# Side-chain replacements in a minibinder against a nematode decarboxylase

A phenylalanine in a loop just ahead of a β-strand marks the binding site on the target, 2-amino-3-carboxymuconate-6-semialdehyde decarboxylase from Nematoda. A 90-residue minibinder lays a helix against this ring and pairs its own first strand with the target's strand.

Target sequence: MQMDGRMSKFWLPWLVGMPFETTVAVCSVLMGGVLHKFPKLKLCFAHGAGCYPSLKGRVEHGFNVRPDLCAQQCPQPPDQMCRNIYADSLVHDEKSLRMLIDSFGDDKIVLGTDYPFPLGEHEPGHLIETASFLDDRTKRKLLYENCANLLKLNDKLTF

Starting binder: GDSDDYGYVIIIGPSIDPGGHVSLDVQVINVKNLESLDDLESVVEFDLPLSIDKLEELAEFLQEALDASDDDDAPPVSNEELAEFLERLQ

Backbone model:
Amino acid sequence: MQMDGRMSKFWLPWLVGMPFETTVAVCSVLMGGVLHKFPKLKLCFAHGAGCYPSLKGRVEHGFNVRPDLCAQQCPQPPDQMCRNIYADSLVHDEKSLRMLIDSFGDDKIVLGTDYPFPLGEHEPGHLIETASFLDDRTKRKLLYENCANLLKLNDKLTF
Amino acid sequence: GDSDDYGYVIIIGPSIDPGGHVSLDVQVINVKNLESLDDLESVVEFDLPLSIDKLEELAEFLQEALDASDDDDAPPVSNEELAEFLERLQ
């Protein structure tokens, strides 16, 4: 997306532009049917998959009311297909983290800072460790197990 | 074992240049030989203005590499071959 002059203040290219481009990529993958066509492919979207968790209802509604525009490349709706992608946990807010988990599932969220995991964060995992709505089992999934499973490090890290 | 049905993980995230232009970074991790998180030298990283067509070309390339290596004795695509392919996508 070309940033115009409306984005010149408040650090908006970083705060809005970056998650916008991520959101376009998520929607393109879901409605483009990439994981339907290539089911062995594992995709992970940084920064909590941009704005998709907050927009998933609008996207799903669009898919249902305009299948001539939104369903040409994937017969399955985005809400179903999104269960096949991963997202990192770098969302900086408990309510955002809850929405992220609700959107993708607690087995699809990996500890995030920047790529690869877990880089660039001063206190990696602090949001997850302090989240009041998570039990210990879910914290372990987000902090460690999901990433180990995705990267096939379980067998190599159990020693 | 050979219960493993994938060998690559693609990480997609935003990047931004000093002029405020946002693009997408694509990182490809070969997980078949990954020993620890510290061994992520096998990551191939590109700034790619991601379109659905380019992602599908990458996905097809990786799928063909996986199909050719279904035998545990068959090597995957090397990181050099992957980097060469990704440069052609740019």

All structures and binding effects described here are computed, not measured. Each design modifies the reference, the best binder so far, which is initially the starting sequence. Target residues are labelled as such, and all others belong to the binder.

## Design 1: V to Q at position 22, E to V at 35, A to D at 68

V22, on the second strand, rests against target G17, M18 and E21. E35 grazes the target, and A68 makes no lasting contact. The binder bearing these replacements is predicted to engage the target less tightly than the reference does.

Q22 hydrogen-bonds to the backbone of target P13 but leaves target M18, possibly a poor trade. Elsewhere, Y6 loses its hydrogen bonds to the backbone of target N149 and L150.

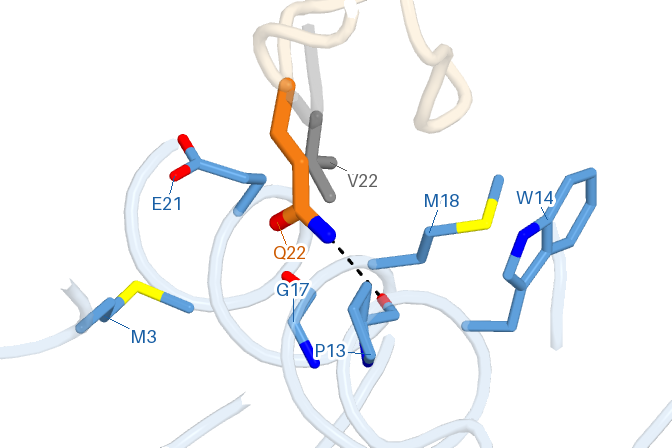
Position 22 changes from V (old, gray) to Q (new, orange) beside target P13, G17, M18 and E21 (blue). In every panel, a dashed line is a polar contact in that particular model; some don't hold up in repeat predictions, and the text doesn't count them.

## Design 2: V to F at position 22, D to P at 25, L to F at 37

Loop residue L37 contacts target L153, while D25, on the same strand as V22, has no steady partner. Modelled binding under these replacements is impaired.

Both rings add contacts, F22 with target P13 and F37 with a patch including target Y144, L151 and L157. Proline may outweigh these gains by disturbing the strand.

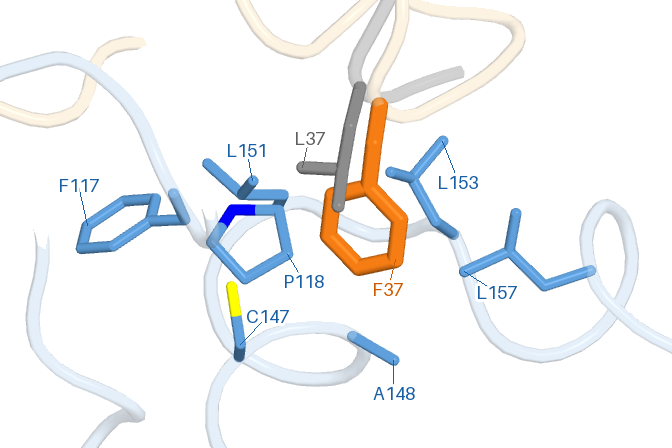
L to F at position 37 is shown with target L151, L153 and L157.

## Design 3: V to W at position 9, P to A at 14, L to F at 40

On the first strand, V9 meets target L150 and P14 meets target M18 and H47. L40 has no steady partner. Following these replacements, the target is expected to be bound worse than by the reference.

W9 and F40 reach more of the target, but A14 loses target H47. That loss, or crowding by the larger rings, could be responsible.

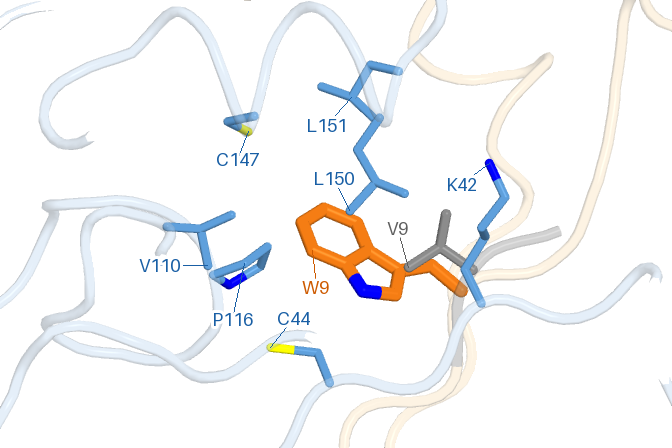
V to W at position 9 is shown with target K42, C44, L150 and L151.

## Design 4: I to T at position 11, Q to E at 27, L to H at 55

I11 lies against target F117, while Q27 and L55 brush target P116 and V29, respectively. The predicted consequence is weakened binding.

T11 loses the aromatic partner, E27 makes no steady contact, and H55 presses on target V29. Polar groups probably suit these hydrophobic surfaces poorly.

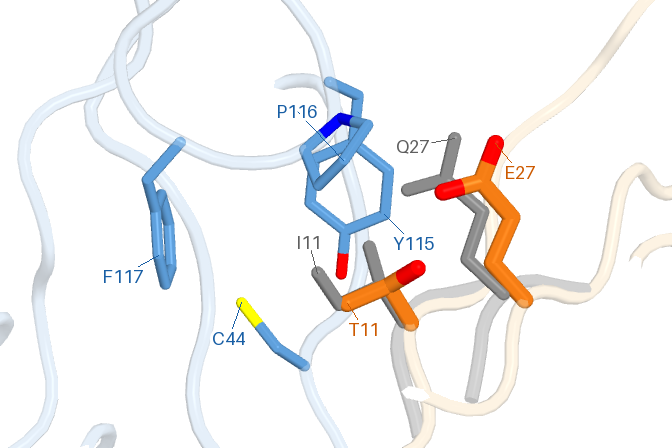
I to T at position 11 and Q to E at 27 appear near target Y115, P116 and F117.

## Design 5: Y to I at position 6, H to E at 21, L to H at 55

Loop residue Y6 lies against target K42 and K152 and hydrogen-bonds to the backbone of target N149 and L150. H21 bonds to target Q2, and L55 skims target V29. The computed result is much poorer binding.

I6 touches only target L41, E21 disengages, and I29 and L34 leave target L151. Losing the tyrosine plausibly loosens this region, though its effect is not isolated.

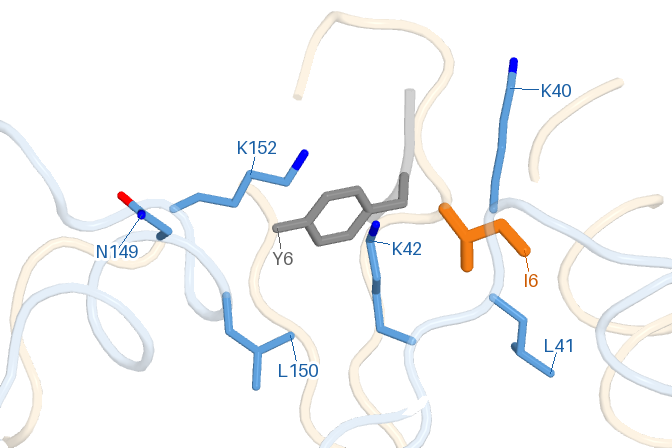
Y to I at position 6 is shown with target K42, N149, L150 and K152.

## Design 6: I to D at position 12, V to A at 22, E to R at 60

I12 pairs its backbone with target C44 and A46 and contacts target F45. V22 touches target G17, M18 and E21, and E60 touches target F38, the loop phenylalanine. This form is predicted to perform worse than the reference.

D12 and R60 keep their partners, while A22 retains only target M18. A charge beside target F45 and reduced packing at position 22 are both likely costs.

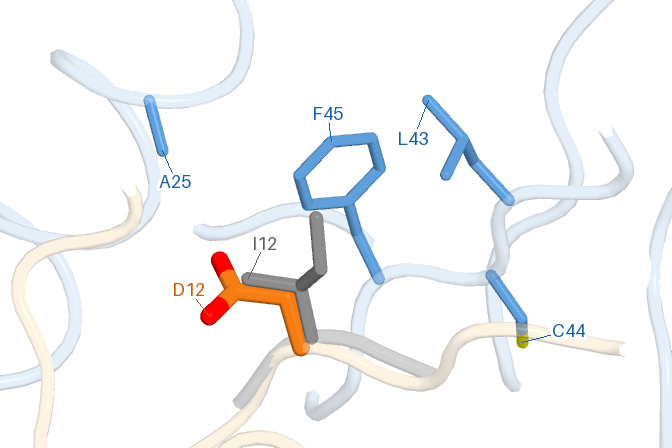
I to D at position 12 is shown with target L43, C44 and F45.

## Design 7: I to V at position 12, I to A at 29, I to R at 52

I12 contacts target F45, I29 contacts target L151, and helix residue I52 sits against target S28, V29 and V34. This binder is predicted to engage the target far less tightly than the reference does.

V12 preserves the strand pairing, but A29 loses contact and R52 turns toward target G32 and Q73. Giving up two hydrophobic patches probably explains the large drop.

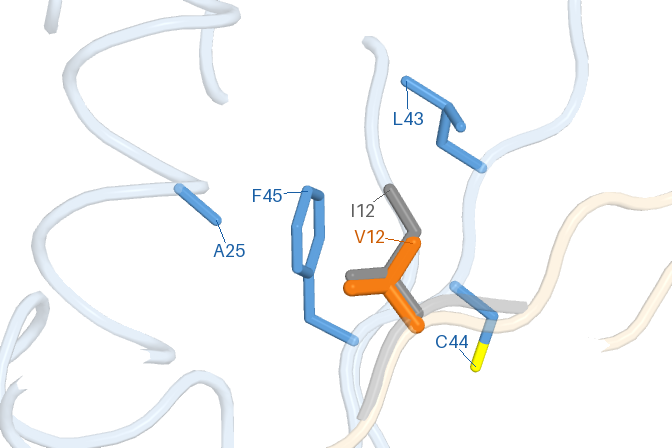
I to V at position 12 is shown with target L43, C44 and F45.

## Design 8: I to V at position 10, S to A at 36, I to L at 52

I10 lies against target L41 and L43, S36 grazes target L153, and I52 covers target S28, V29 and V34. Computed binding under these replacements is impaired.

V10 keeps its backbone bonds but loses target L41, and L52 leaves target V29 and V34. Side-chain size and shape seem to matter alongside hydrophobicity.

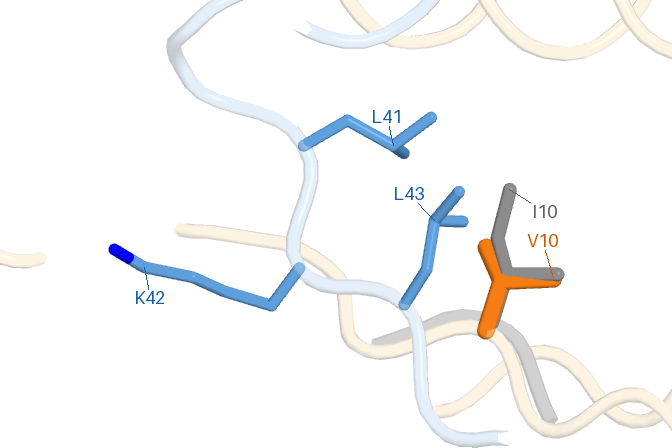
I to V at position 10 is shown with target L41, K42 and L43.

## Design 9: Y to F at position 8, V to Y at 22

Y8 only skims target K42, and V22 rests on target G17, M18 and E21. Following these replacements, the target is expected to be bound about as well as by the reference, which is retained.

Y22 adds target M1 and M3 and a hydrogen bond to the backbone of target P13. Y6 loses the same bonds as in design 1, so that loss need not lower predicted binding overall.

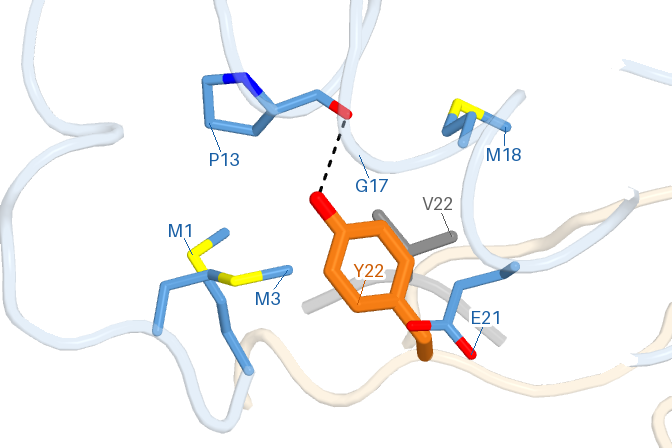
V to Y at position 22 is shown with target M1, M3, P13 and M18.

## Design 10: G to D at position 7, L to I at 55, E to L at 60

G7 has no steady partner, L55 brushes target V29, and E60 leans on target F38. The predicted consequence is preserved binding, and the reference stands.

D7 and I55 are peripheral. L60 keeps the ring contact, suggesting that the aliphatic part of glutamate already serves adequately.

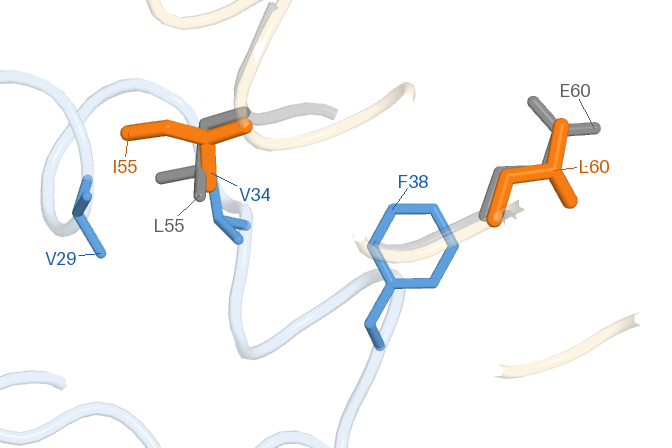
E to L at position 60 and L to I at 55 appear with target V29, V34 and F38.

## Design 11: Y to W at position 8, E to V at 60

Y8 lies at the edge of target K42, and E60 is against target F38. Modelled binding is essentially unaffected, and neither replacement is kept.

W8 remains marginal despite its size, and V60 holds the same partner. Position 60 apparently does not need a charge.

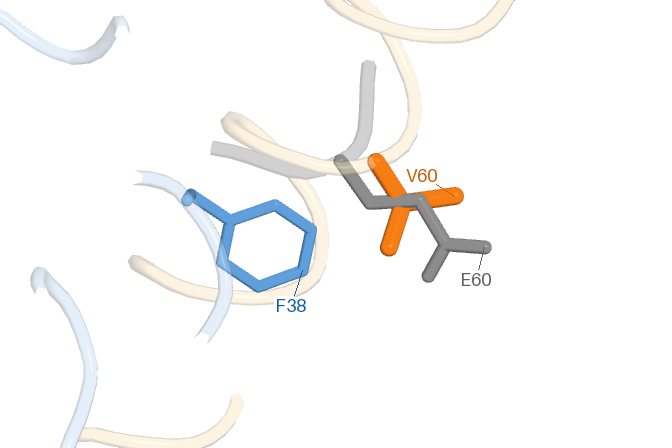
E to V at position 60 is shown with target F38.

## Design 12: V to T at position 9, I to F at 10, L to S at 40

V9 contacts target L150, I10 contacts target L41 and L43, and L40 has no lasting contact. This form is predicted to perform on a par with the reference and is not adopted.

T9 adds a hydrogen bond to the backbone of target L150, perhaps offsetting its polarity. F10, unlike the shorter valine, still reaches both target leucines.

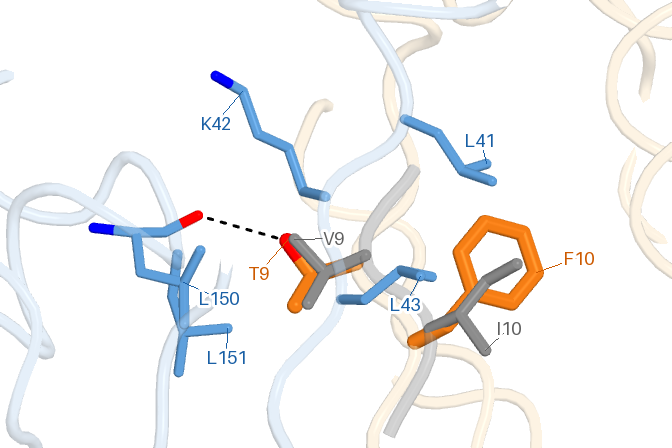
I to F at position 10 and V to T at 9 appear with target L41, L43 and L150.

## Design 13: E to N at position 60, L to P at 62

In the helix, E60 meets target F38 and L62 grazes target L41. The binder bearing these replacements is predicted to engage the target less tightly than the reference does.

N60 keeps its contact, while P62 has none. Proline, which lacks the amide hydrogen that helices rely on, is the likelier cause.

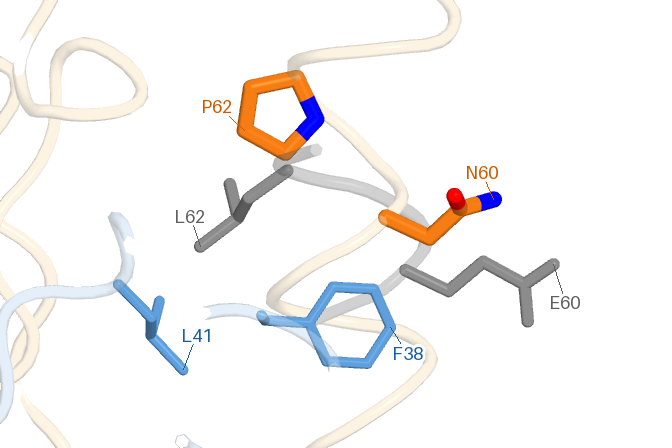
E to N at position 60 and L to P at 62 appear with target F38 and L41.

## Design 14: D to N at position 4, L to F at 34, E to G at 56

D4 and E56 form salt bridges with target K152 and K37, respectively, and L34 nestles against target L151 and L153. Predicted binding under these replacements is impaired.

Both bridges disappear, and F34 only skims the surface. Any of these losses could contribute, as could a flexible glycine in the helix.

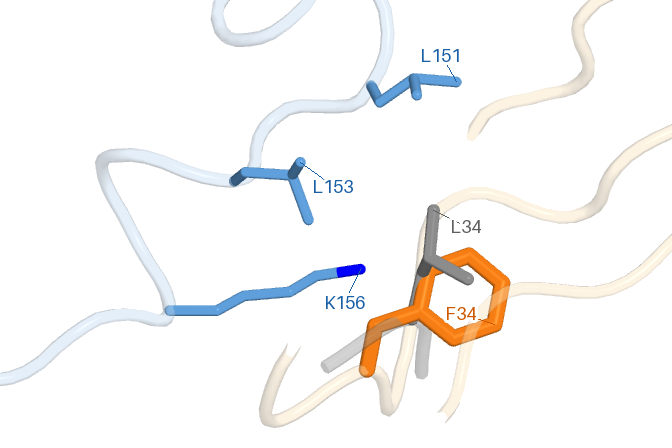
L to F at position 34 is shown with target L151, L153 and K156.

## Design 15: D to E at position 5, E to R at 35, L to F at 37

D5 and E35 touch the target lightly, and L37 contacts target L153. Following these replacements, the target is expected to be bound about as well as by the reference, which stays.

F37 spreads over a patch including target Y144, L151 and L157, while L34 loses target L153 and Q63 loses target F38. Gains and losses may cancel.

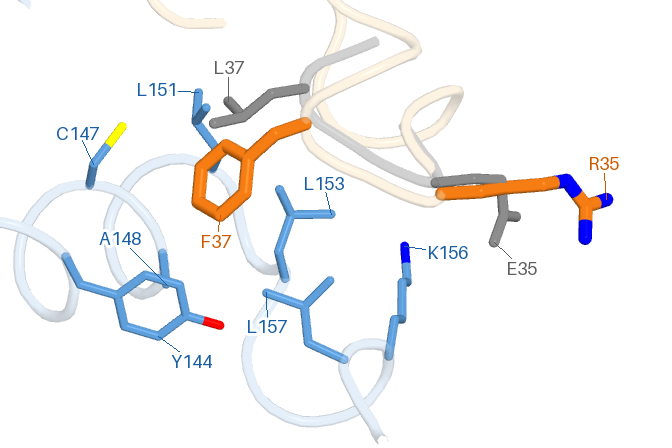
L to F at position 37 and E to R at 35 appear with target Y144, L153 and K156.

## Design 16: V to Y at position 22, E to K at 35, L to P at 37

V22 rests on target G17, M18 and E21, E35 brushes target L153 and K156, and L37 contacts target L153. The predicted consequence is strengthened binding, and this design becomes the reference.

Y22 adds target M1 and bonds to the backbone of target P13, P37 adds target L157, and K35 stays peripheral. Y6 keeps its hydrogen bonds, and G7 pairs with the backbone of target K40. Since Y22 brings no net gain in design 9, the benefit may depend on the combination.

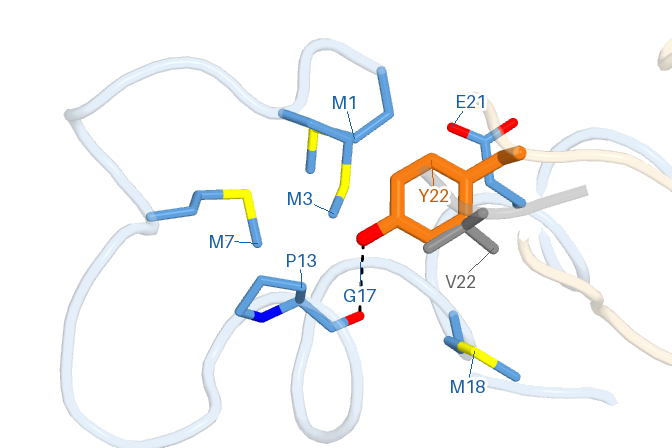
V to Y at position 22 is shown with target M1, P13, M18 and E21.

## Design 17: D to A at position 5, Y to F at 6, K to S at 35

D5 and K35 are peripheral, whereas Y6 lies among target K40, K42, L150 and K152 and bonds to the backbone of target N149 and L150. The computed result is much poorer binding than that of design 16.

F6, lacking the hydroxyl, only grazes target K152. D2 loses its salt bridges and G7 its backbone bond. The hydroxyl probably helps anchor this loop, although the other replacements may contribute.

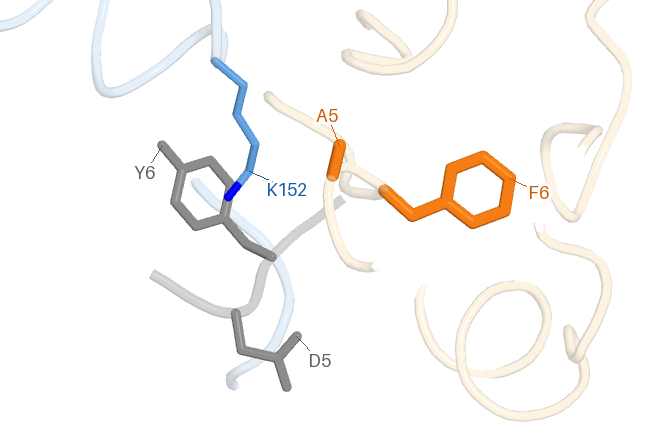
Y to F at position 6 and D to A at 5 appear near target K152, with the old binder laid onto the new pose.

## Design 18: S to D at position 15, A to L at 59

S15 skims target M18, and helix residue A59 touches target F38. This form is predicted to perform better than the reference, and both replacements are kept.

D15 remains marginal, while L59 spans target F38, L41 and L43. Filling this hydrophobic space is the likely gain, even though I52 loses target V29.

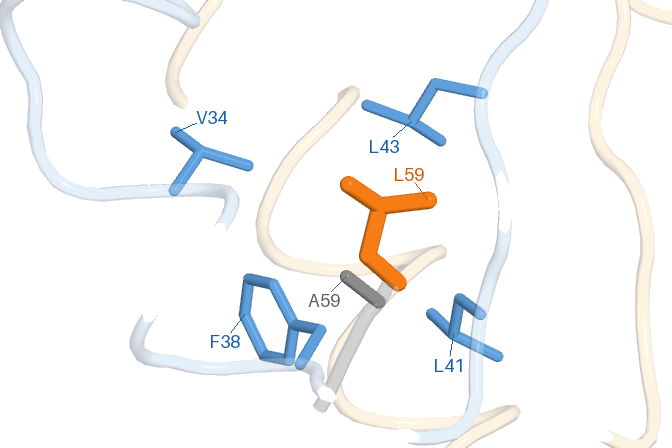
A to L at position 59 is shown with target F38, L41 and L43.

## The resulting binder

Design 18 is the best overall: GDSDDYGYVIIIGPDIDPGGHYSLDVQVINVKNLKSPDDLESVVEFDLPLSIDKLEELLEFLQEALDASDDDDAPPVSNEELAEFLERLQ

It combines Y22, K35 and P37 from design 16 with D15 and L59. Its interface is modelled with confidence, and its predicted binding is far better than that of the starting binder.

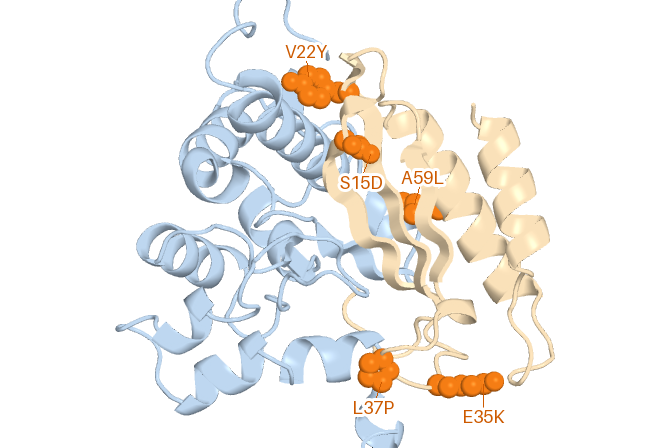
The whole complex shows the target in pale blue and the binder in pale orange, with side chains that differ from the start as orange spheres.

## What the predictions favor

The predictions favor a binder strand whose backbone pairs with target K42, C44 and A46. It carries hydrophobic side chains at positions 10 to 12, with position 10 large enough to reach target L41 and L43. Ahead of it, tyrosine is preferred at position 6, where it can bond to the backbone of target N149 and L150.

On the helix, the favored pattern is isoleucine at 52, leucine at 59 against target F38, L41 and L43, and acidic residues at 56 and 67 facing target K37 and K40. Aliphatic residues at 29 and 34 cover target L151, and tyrosine at 22 does well in company with lysine at 35 and proline at 37. Position 8 accepts other aromatic rings, and position 60 accepts leucine or valine.

Because the replacements come in groups, the cautions are inferences. The predictions argue against removing the Y6 hydroxyl, putting polar or smaller groups on the hydrophobic patches, and introducing proline within the helix or second strand. A larger ring that merely touches more of the target does not ensure better predicted binding.